The target here is a SPOR domain-containing protein from Bacteroidales, and the binder is a 92-residue helical minibinder. Every structure and binding effect described below comes from computation, and none has been measured.

Target sequence: MKRIILFMVLAAFLGTSCKYFKKDKKVDPVALQKAKEDSIAKAKAFEEEQKRIAEEQARQEEIRKQQEFESTYRFHVIIGSFKVPSNATVWEEEVHKMGFNKTKILDSPNGFKLVSIGQYDTYSKAFNEIERINYERLDEPMEMWVYENK

Starting binder: DDEARRRYIRRIIRLAWRRYRRPFRELLGDDYDRLFAYFRFVEEVFDALDRFLDRHGDFFGLDPEQFERFLIHYAAQLFLRLARRYRRDHDQ

The two are predicted to dock like this:
């Protein structure tokens, strides 16, 4: 704020050109050039600081949005549960081959790795997705359940 | 304890059948067809739940109420799927 006021005062001073540029012998050309360079350096420093502030705010907003998304869409369809993490990774790869592209691996509080194939904002939506997937799989349904990630 | 587990699975099956009474009546018709579907498939539903618990039994410690709710829904959908499969295979 103080630096913005300073820049406006400097710009207003430069805007009174009639008095400043009337060939006044008392105006030192070296001093004028240094004043311009100082003003440019201050403006650049202010712009760089504003850019850093904006970048940090954007980063914090992304974190907040992701946390809100995970809290809202907390009901997961789980297609596998594993004590050994590498088994979950292998299963996730097989699940990708089946056509499930939005997978993630969750950590349960009791140390299991859970392979999720989708997340939803209600239990009913997650359960309906299980039913949709298995509707045509009368002989070999996939074993899935709903997990609320709290 | 295997006996406690069998009692639990049987309870899940009974709750599923009771909870889905109206959908079963709508899909399966009169009481004879509903009773036929129940006794026809109850052992297969039991076996599917038993296998499911073998794979995921340790998960009960996290949220038993959520897992029980799902198991009731799963059992009901097993009955409906088995009935649809049976009709597909015998309506040729």

The binder meets the target with the end of its second helix, the following loop and its third helix. Binder residues Phe52, His56, Phe59 and Phe70 gather around the target's Trp145, which lies on a strand. The third helix runs past the target's helical Tyr123, Phe127 and Glu131, then presents several arginines to Tyr135 and the loop holding Leu138 and Asp139. Salt bridges include binder Arg55 to target Glu143 and binder Asp63 to target Lys150.

Each variant is built on, and compared with, the best design so far, called the incumbent. Mutations are always in the binder. Residues numbered above 100 belong to the target, and lower numbers belong to the binder unless stated otherwise.

What does R55Y, near the end of the second helix, do?

Result: The variant is predicted to bind worse. Arg55 forms a salt bridge with the target's Glu143, which a neutral tyrosine cannot reproduce. Losing that charge pair is a plausible cause, but the variant's placement is too uncertain to say what the ring does instead.

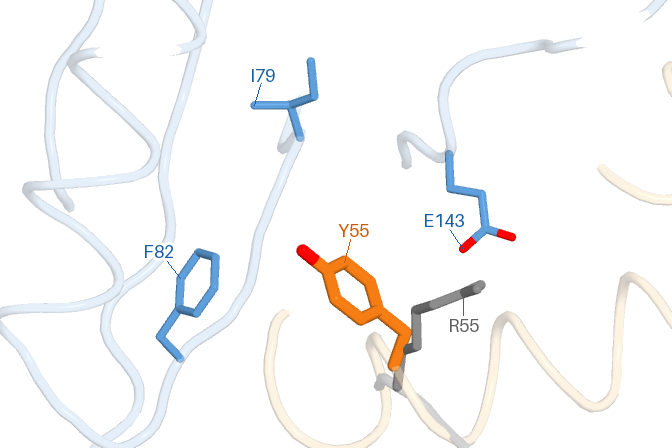
R55Y overlaid on the earlier pose near target Ile79, Phe82 and Glu143, with the old side chain gray, the new one orange and target residues blue. Each close-up shows one of several predicted models, with close polar atoms joined by dashes; a bond that most other predictions lack is treated as absent in the text.

How does Q66E, early in the third helix, fare?

Result: This mutation is computed to be unfavorable. Gln66 rests against the target's Glu148 and hydrogen bonds to its backbone. Glutamate has nearly the same shape, but it cannot donate a hydrogen bond and would bring a negative charge alongside another. That is an inference from chemistry, since the variant has no reliable pose.

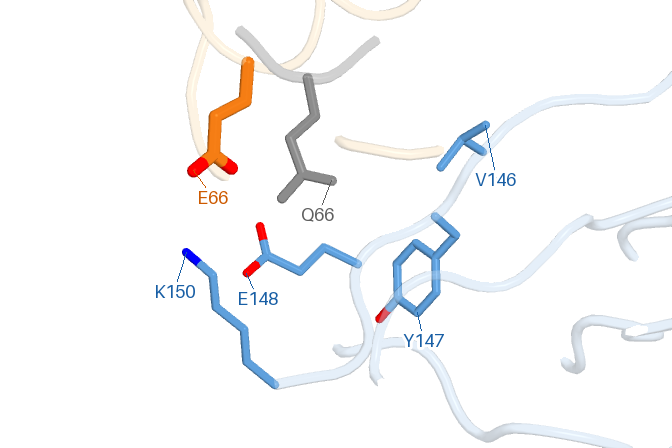
Q66E with target Val146, Tyr147, Glu148 and Lys150.

What about R69E, one turn further along?

Result: The charge reversal is predicted to destabilize the complex. Arg69 lies against the target's Tyr123, and an aromatic ring generally suits a long, positive side chain better than a short, negative one. Again the variant cannot be placed with confidence, so the explanation is tentative. The starting design remains the incumbent.

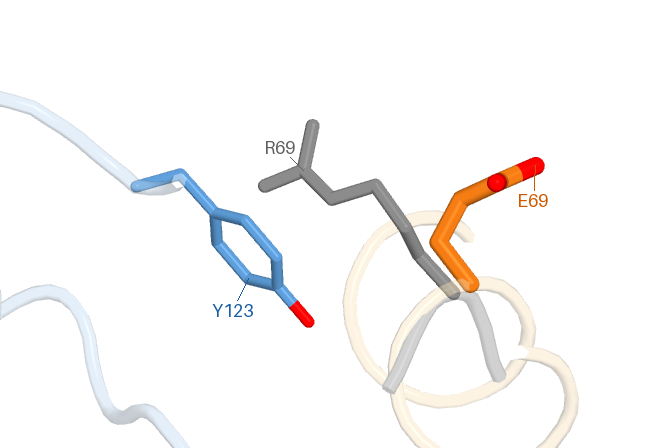
R69E overlaid on the earlier pose, beside target Tyr123.

What happens with F70N, also in the third helix?

Result: The variant is predicted to bind far better. Phe70 touches the target's Phe127, Met144 and Trp145. Asn70 gives up Met144 but keeps both aromatic neighbors, and it adds contact with Val146, including a hydrogen bond to its backbone. The site looks hydrophobic, yet a strand can expose polar backbone groups that a phenyl ring cannot satisfy. A small amide probably serves both needs. F70N is carried forward.

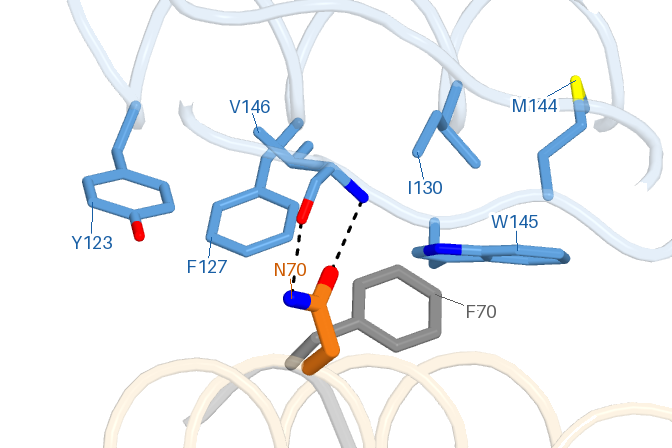
F70N among target Phe127, Met144, Trp145 and Val146.

How does the complex respond to F52L in the second helix?

Result: The mutation is computed to be favorable. Phe52 touches the target's Glu143 and Trp145, while the smaller Leu52 touches only Trp145. Elsewhere, Leu62 gains contact with Tyr147 and Arg84 hydrogen bonds to the backbone of Tyr135, although His56 and Phe59 lose contacts around the target's Ser81, Ser108 and Leu114. The benefit may come from this resettling more than from the leucine itself. The incumbent now carries F52L+F70N.

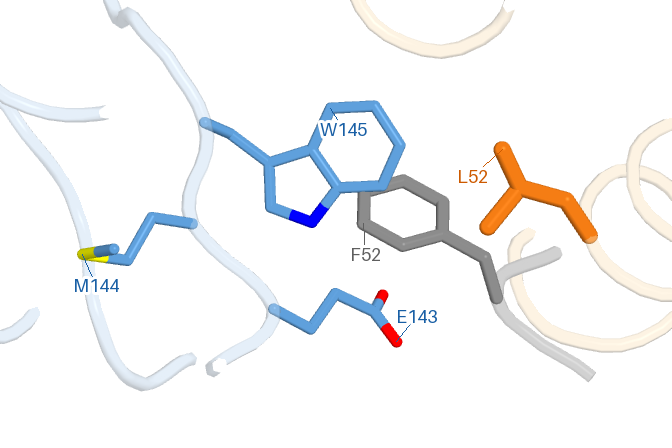
F52L beside target Glu143, Met144 and Trp145.

What is the effect of Y32R, further back in the second helix?

Result: Predicted binding is essentially unchanged. Neither tyrosine nor arginine makes a lasting contact with the target here, which fits the neutral outcome. The incumbent keeps Tyr32.

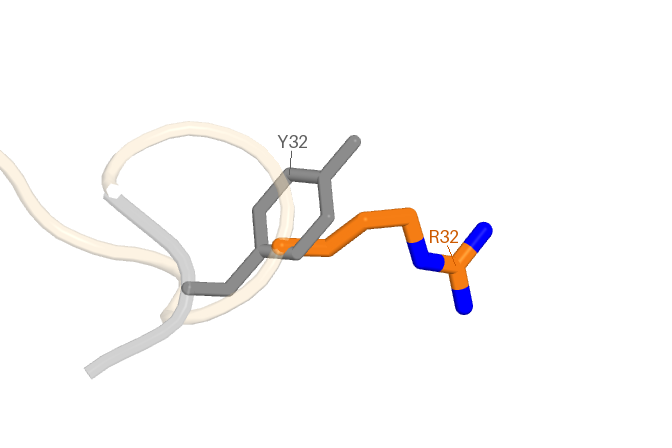
Y32R with the old binder overlaid on the new pose and no target residue near enough to draw.

What comes of R55T+R84W, spanning the second and third helices?

Result: Together they are predicted to destabilize the complex severely. Thr55 makes no sustained target contact, so the salt bridge to Glu143 is gone, and His56 loses its hydrogen bond to that glutamate too. Arg84 touches Tyr135 and Leu138 and hydrogen bonds to the Tyr135 backbone, whereas Trp84 keeps only Leu138. Both mutations remove a polar interaction, and this variant cannot tell us which costs more.

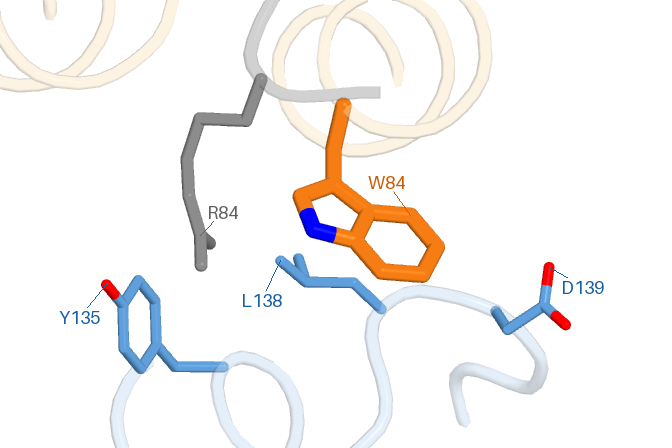
R84W with target Tyr135, Leu138 and Asp139.

And R55H+L62F, in the second helix and the loop after it?

Result: This pair is predicted to bind worse. His55 still reaches the target's Glu143, but with a hydrogen bond in place of the salt bridge. Phe62 keeps leucine's contact with Tyr147 and extends to Pro109 and Asn110. Meanwhile Asn70 leaves Phe127, and His73 loses its hydrogen bond to Glu131. A weaker link to Glu143 or a bulkier loop that shifts the third helix could each be responsible.

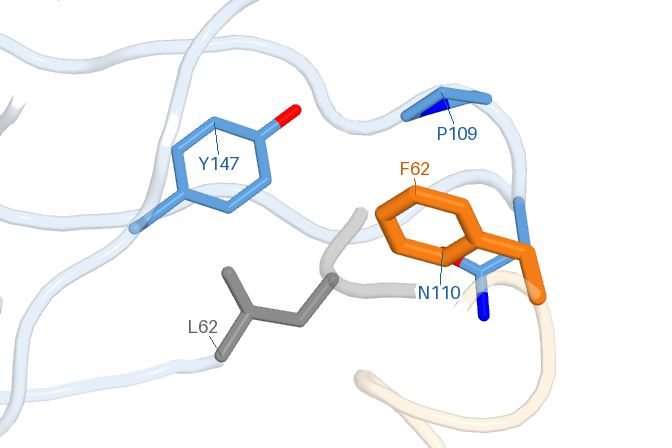
L62F near target Pro109, Asn110 and Tyr147, with the old binder overlaid on the new pose.

How does H73R+Q81's parent arginine swap, written H73R+R81Q, play out in the third helix?

Result: The combination is computed to be strongly unfavorable. His73 sits against the target's Phe127 and Glu131 and hydrogen bonds to the latter. Arg73 might seem a natural partner for that glutamate, but it touches Tyr123 instead. Gln81 retains arginine's contact with Pro141 and loses Leu138. New polar links appear, from Tyr74 to Glu143 and from Arg84 to Glu131, but evidently do not compensate. Neither mutation can be blamed alone.

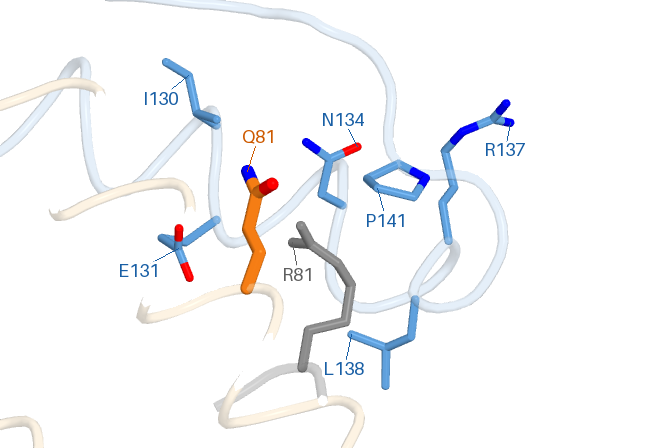
R81Q near target Glu131, Arg137, Leu138 and Pro141.

What does H56N do at the end of the second helix?

Result: Predicted binding is much worse. Like histidine, Asn56 touches the target's Trp145 and hydrogen bonds to Glu143, and it even adds a hydrogen bond to the target's Ser81. Those local contacts do not explain the loss. A possible clue lies elsewhere: Phe59 gains contacts, but Leu62 leaves Tyr147 and Asn70 leaves both Phe127 and Trp145. The histidine ring may help keep the binder seated.

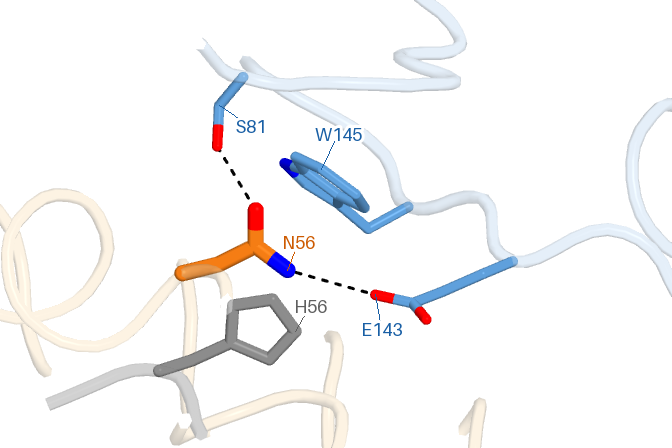
H56N with target Ser81, Glu143 and Trp145.

Where does N70G lead?

Result: The mutation is predicted to destabilize the complex greatly. Gly70 only grazes the target's Tyr123, losing asparagine's contacts with Phe127 and Trp145 and its hydrogen bond to the Val146 backbone. Glycine also tends to weaken helices. This suggests that asparagine's advantage over phenylalanine comes from what its amide does, beyond simply being smaller.

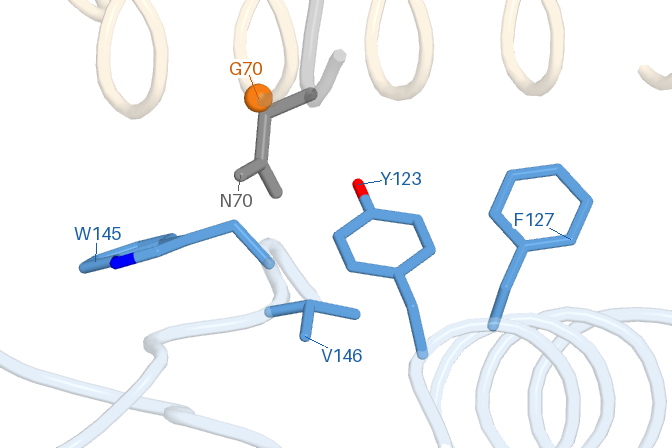
N70G among target Tyr123, Phe127, Trp145 and Val146.

How does the loop mutation L62V compare?

Result: This variant is predicted to bind far worse. Leu62 reaches the target's Tyr147, while the shorter, branched valine settles against Pro109 and Asn110. As with R55H+L62F, Asn70 loses Phe127 and His73 loses its hydrogen bond to Glu131. The shared pattern suggests that side-chain shape at position 62 affects how the third helix sits. The incumbent is still F52L+F70N.

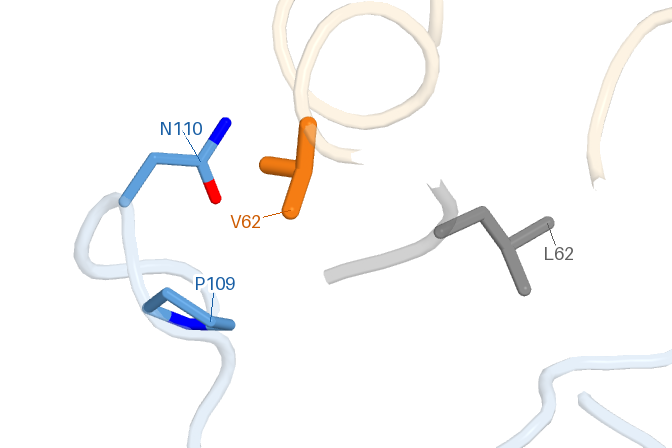
L62V beside target Pro109 and Asn110, with the old binder overlaid on the new pose.

What follows from D1M+F60G, at the N terminus and in the same loop?

Result: The pair is predicted to stabilize the complex. Position 1 has no persistent target contact as either residue. Phe60 lies against the target's Ser81, Leu114 and Trp145, whereas Gly60 only brushes that area. Leu62 now reaches Trp145, while Leu52 lets go of it and His56 loses its hydrogen bond to Glu143. Glycine may let the loop settle more comfortably, though the two mutations are not tested separately. Both join F52L and F70N in the incumbent.

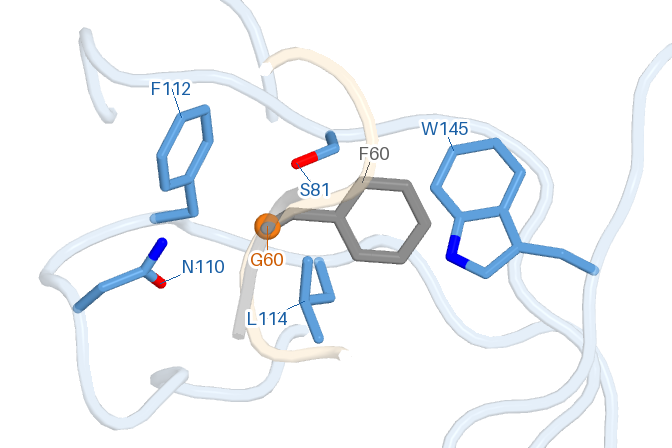
F60G near target Ser81, Asn110, Phe112, Leu114 and Trp145.

What about F59P, next door?

Result: The mutation is computed to be unfavorable. Phe59 covers the target's Glu143 and Trp145, but Pro59 makes only glancing contact with the tryptophan. His56 regains its hydrogen bond to Glu143, while His73 loses Ile130. The missing ring and proline's constraint on the backbone are both plausible costs.

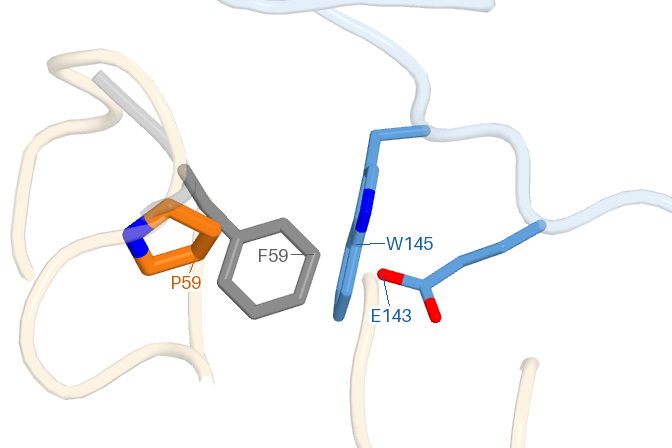
F59P beside target Glu143 and Trp145.

How does R84F fare, late in the third helix?

Result: The variant is predicted to bind much worse. Phe84 scarcely reaches the target's Tyr135, giving up arginine's hydrogen bond to that backbone and its contact with Leu138. Trp84 lacked the same hydrogen bond in R55T+R84W. With position 84 now changed alone, the likely lesson is that this site needs reach and a hydrogen bond donor more than an aromatic ring.

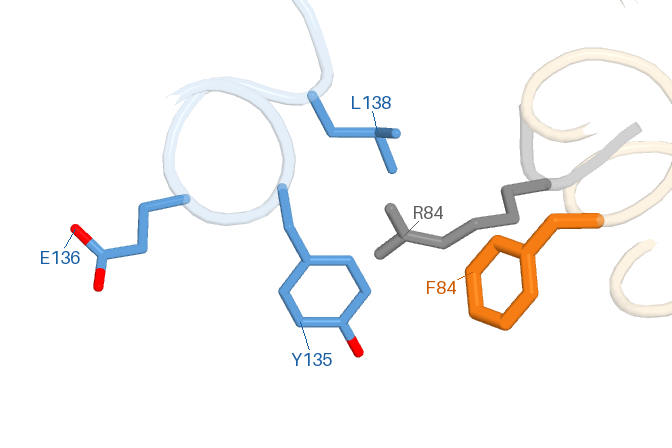
R84F with target Tyr135, Glu136 and Leu138.

What happens with L62P in the loop?

Result: Proline here is computed to be highly unfavorable. Leu62 spans the target's Trp145 and Tyr147, while Pro62 touches only Pro109, and the binder's pose shifts. Arg69 gains a salt bridge to Glu148, but Arg85 loses one to Asp139. Like valine, proline appears too short to reach the strand's aromatic residues, and it may also distort the loop.

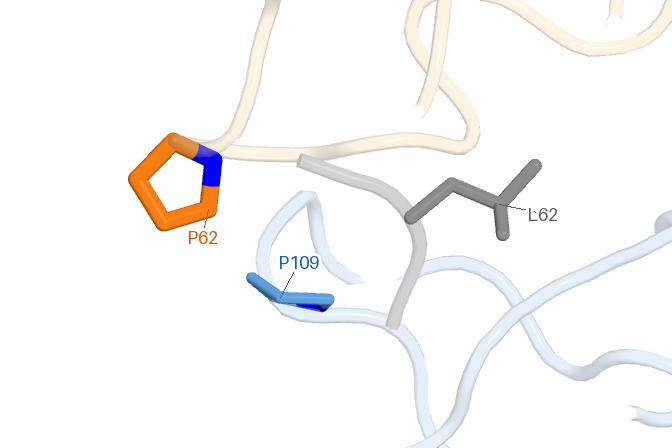
L62P beside target Pro109, with the old binder overlaid on the new pose.

What does N70R do?

Result: The mutation is predicted to destabilize the complex substantially. Arg70 keeps contact with the target's Trp145 and forms a salt bridge with Glu143, but it loses Phe127, Val146 and the backbone hydrogen bond. Phe59 also leaves Trp145, and Asp63 loses its salt bridge to Lys150. The long side chain seems to overshoot the site that asparagine fits.

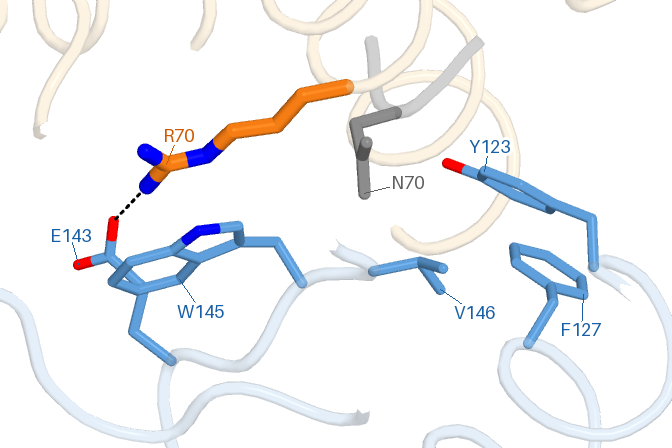
N70R among target Phe127, Glu143, Trp145 and Val146.

The best design overall is D1M+F52L+F60G+F70N. It is predicted to bind far better than the starting design, and its interface is modelled with confidence.

Final binder: MDEARRRYIRRIIRLAWRRYRRPFRELLGDDYDRLFAYFRFVEEVFDALDRLLDRHGDFGGLDPEQFERNLIHYAAQLFLRLARRYRRDHDQ

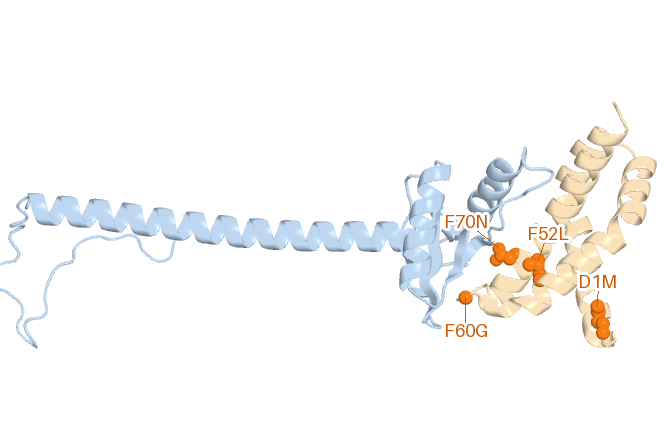
The whole final complex, with the target pale blue, the binder pale orange and side chains that differ from the start shown as orange spheres.

The predictions favor a binder that works along the target's strand from Trp145 to Glu148, matching both its aromatic side chains and its polar backbone. Binder position 70 does best with asparagine, which fits between Phe127 and Trp145 and hydrogen bonds to the Val146 backbone. Phenylalanine, glycine and arginine all do worse there. Glutamine at 66 supplies another backbone hydrogen bond, to Glu148. In the loop, the predictions favor phenylalanine at 59 against Trp145 and leucine at 62 across Trp145 and Tyr147. Nearby, they prefer histidine at 56, leucine at 52 and, at least alongside D1M, glycine at 60.

Around that center, they favor arginine at 55 for the target's Glu143, at 69 for Tyr123 and at 84 for the Tyr135 backbone. His73 against Phe127 and Arg81 against Leu138 also look worth keeping, though they were only changed together. The changes to avoid are acidic residues at 66 or 69, aromatic replacements for Arg55 or Arg84, proline at 59 or 62, and a shorter side chain at 62. A new hydrogen bond or salt bridge is not predicted to pay off when it comes at the expense of the packing around Phe127, Trp145 and Tyr147.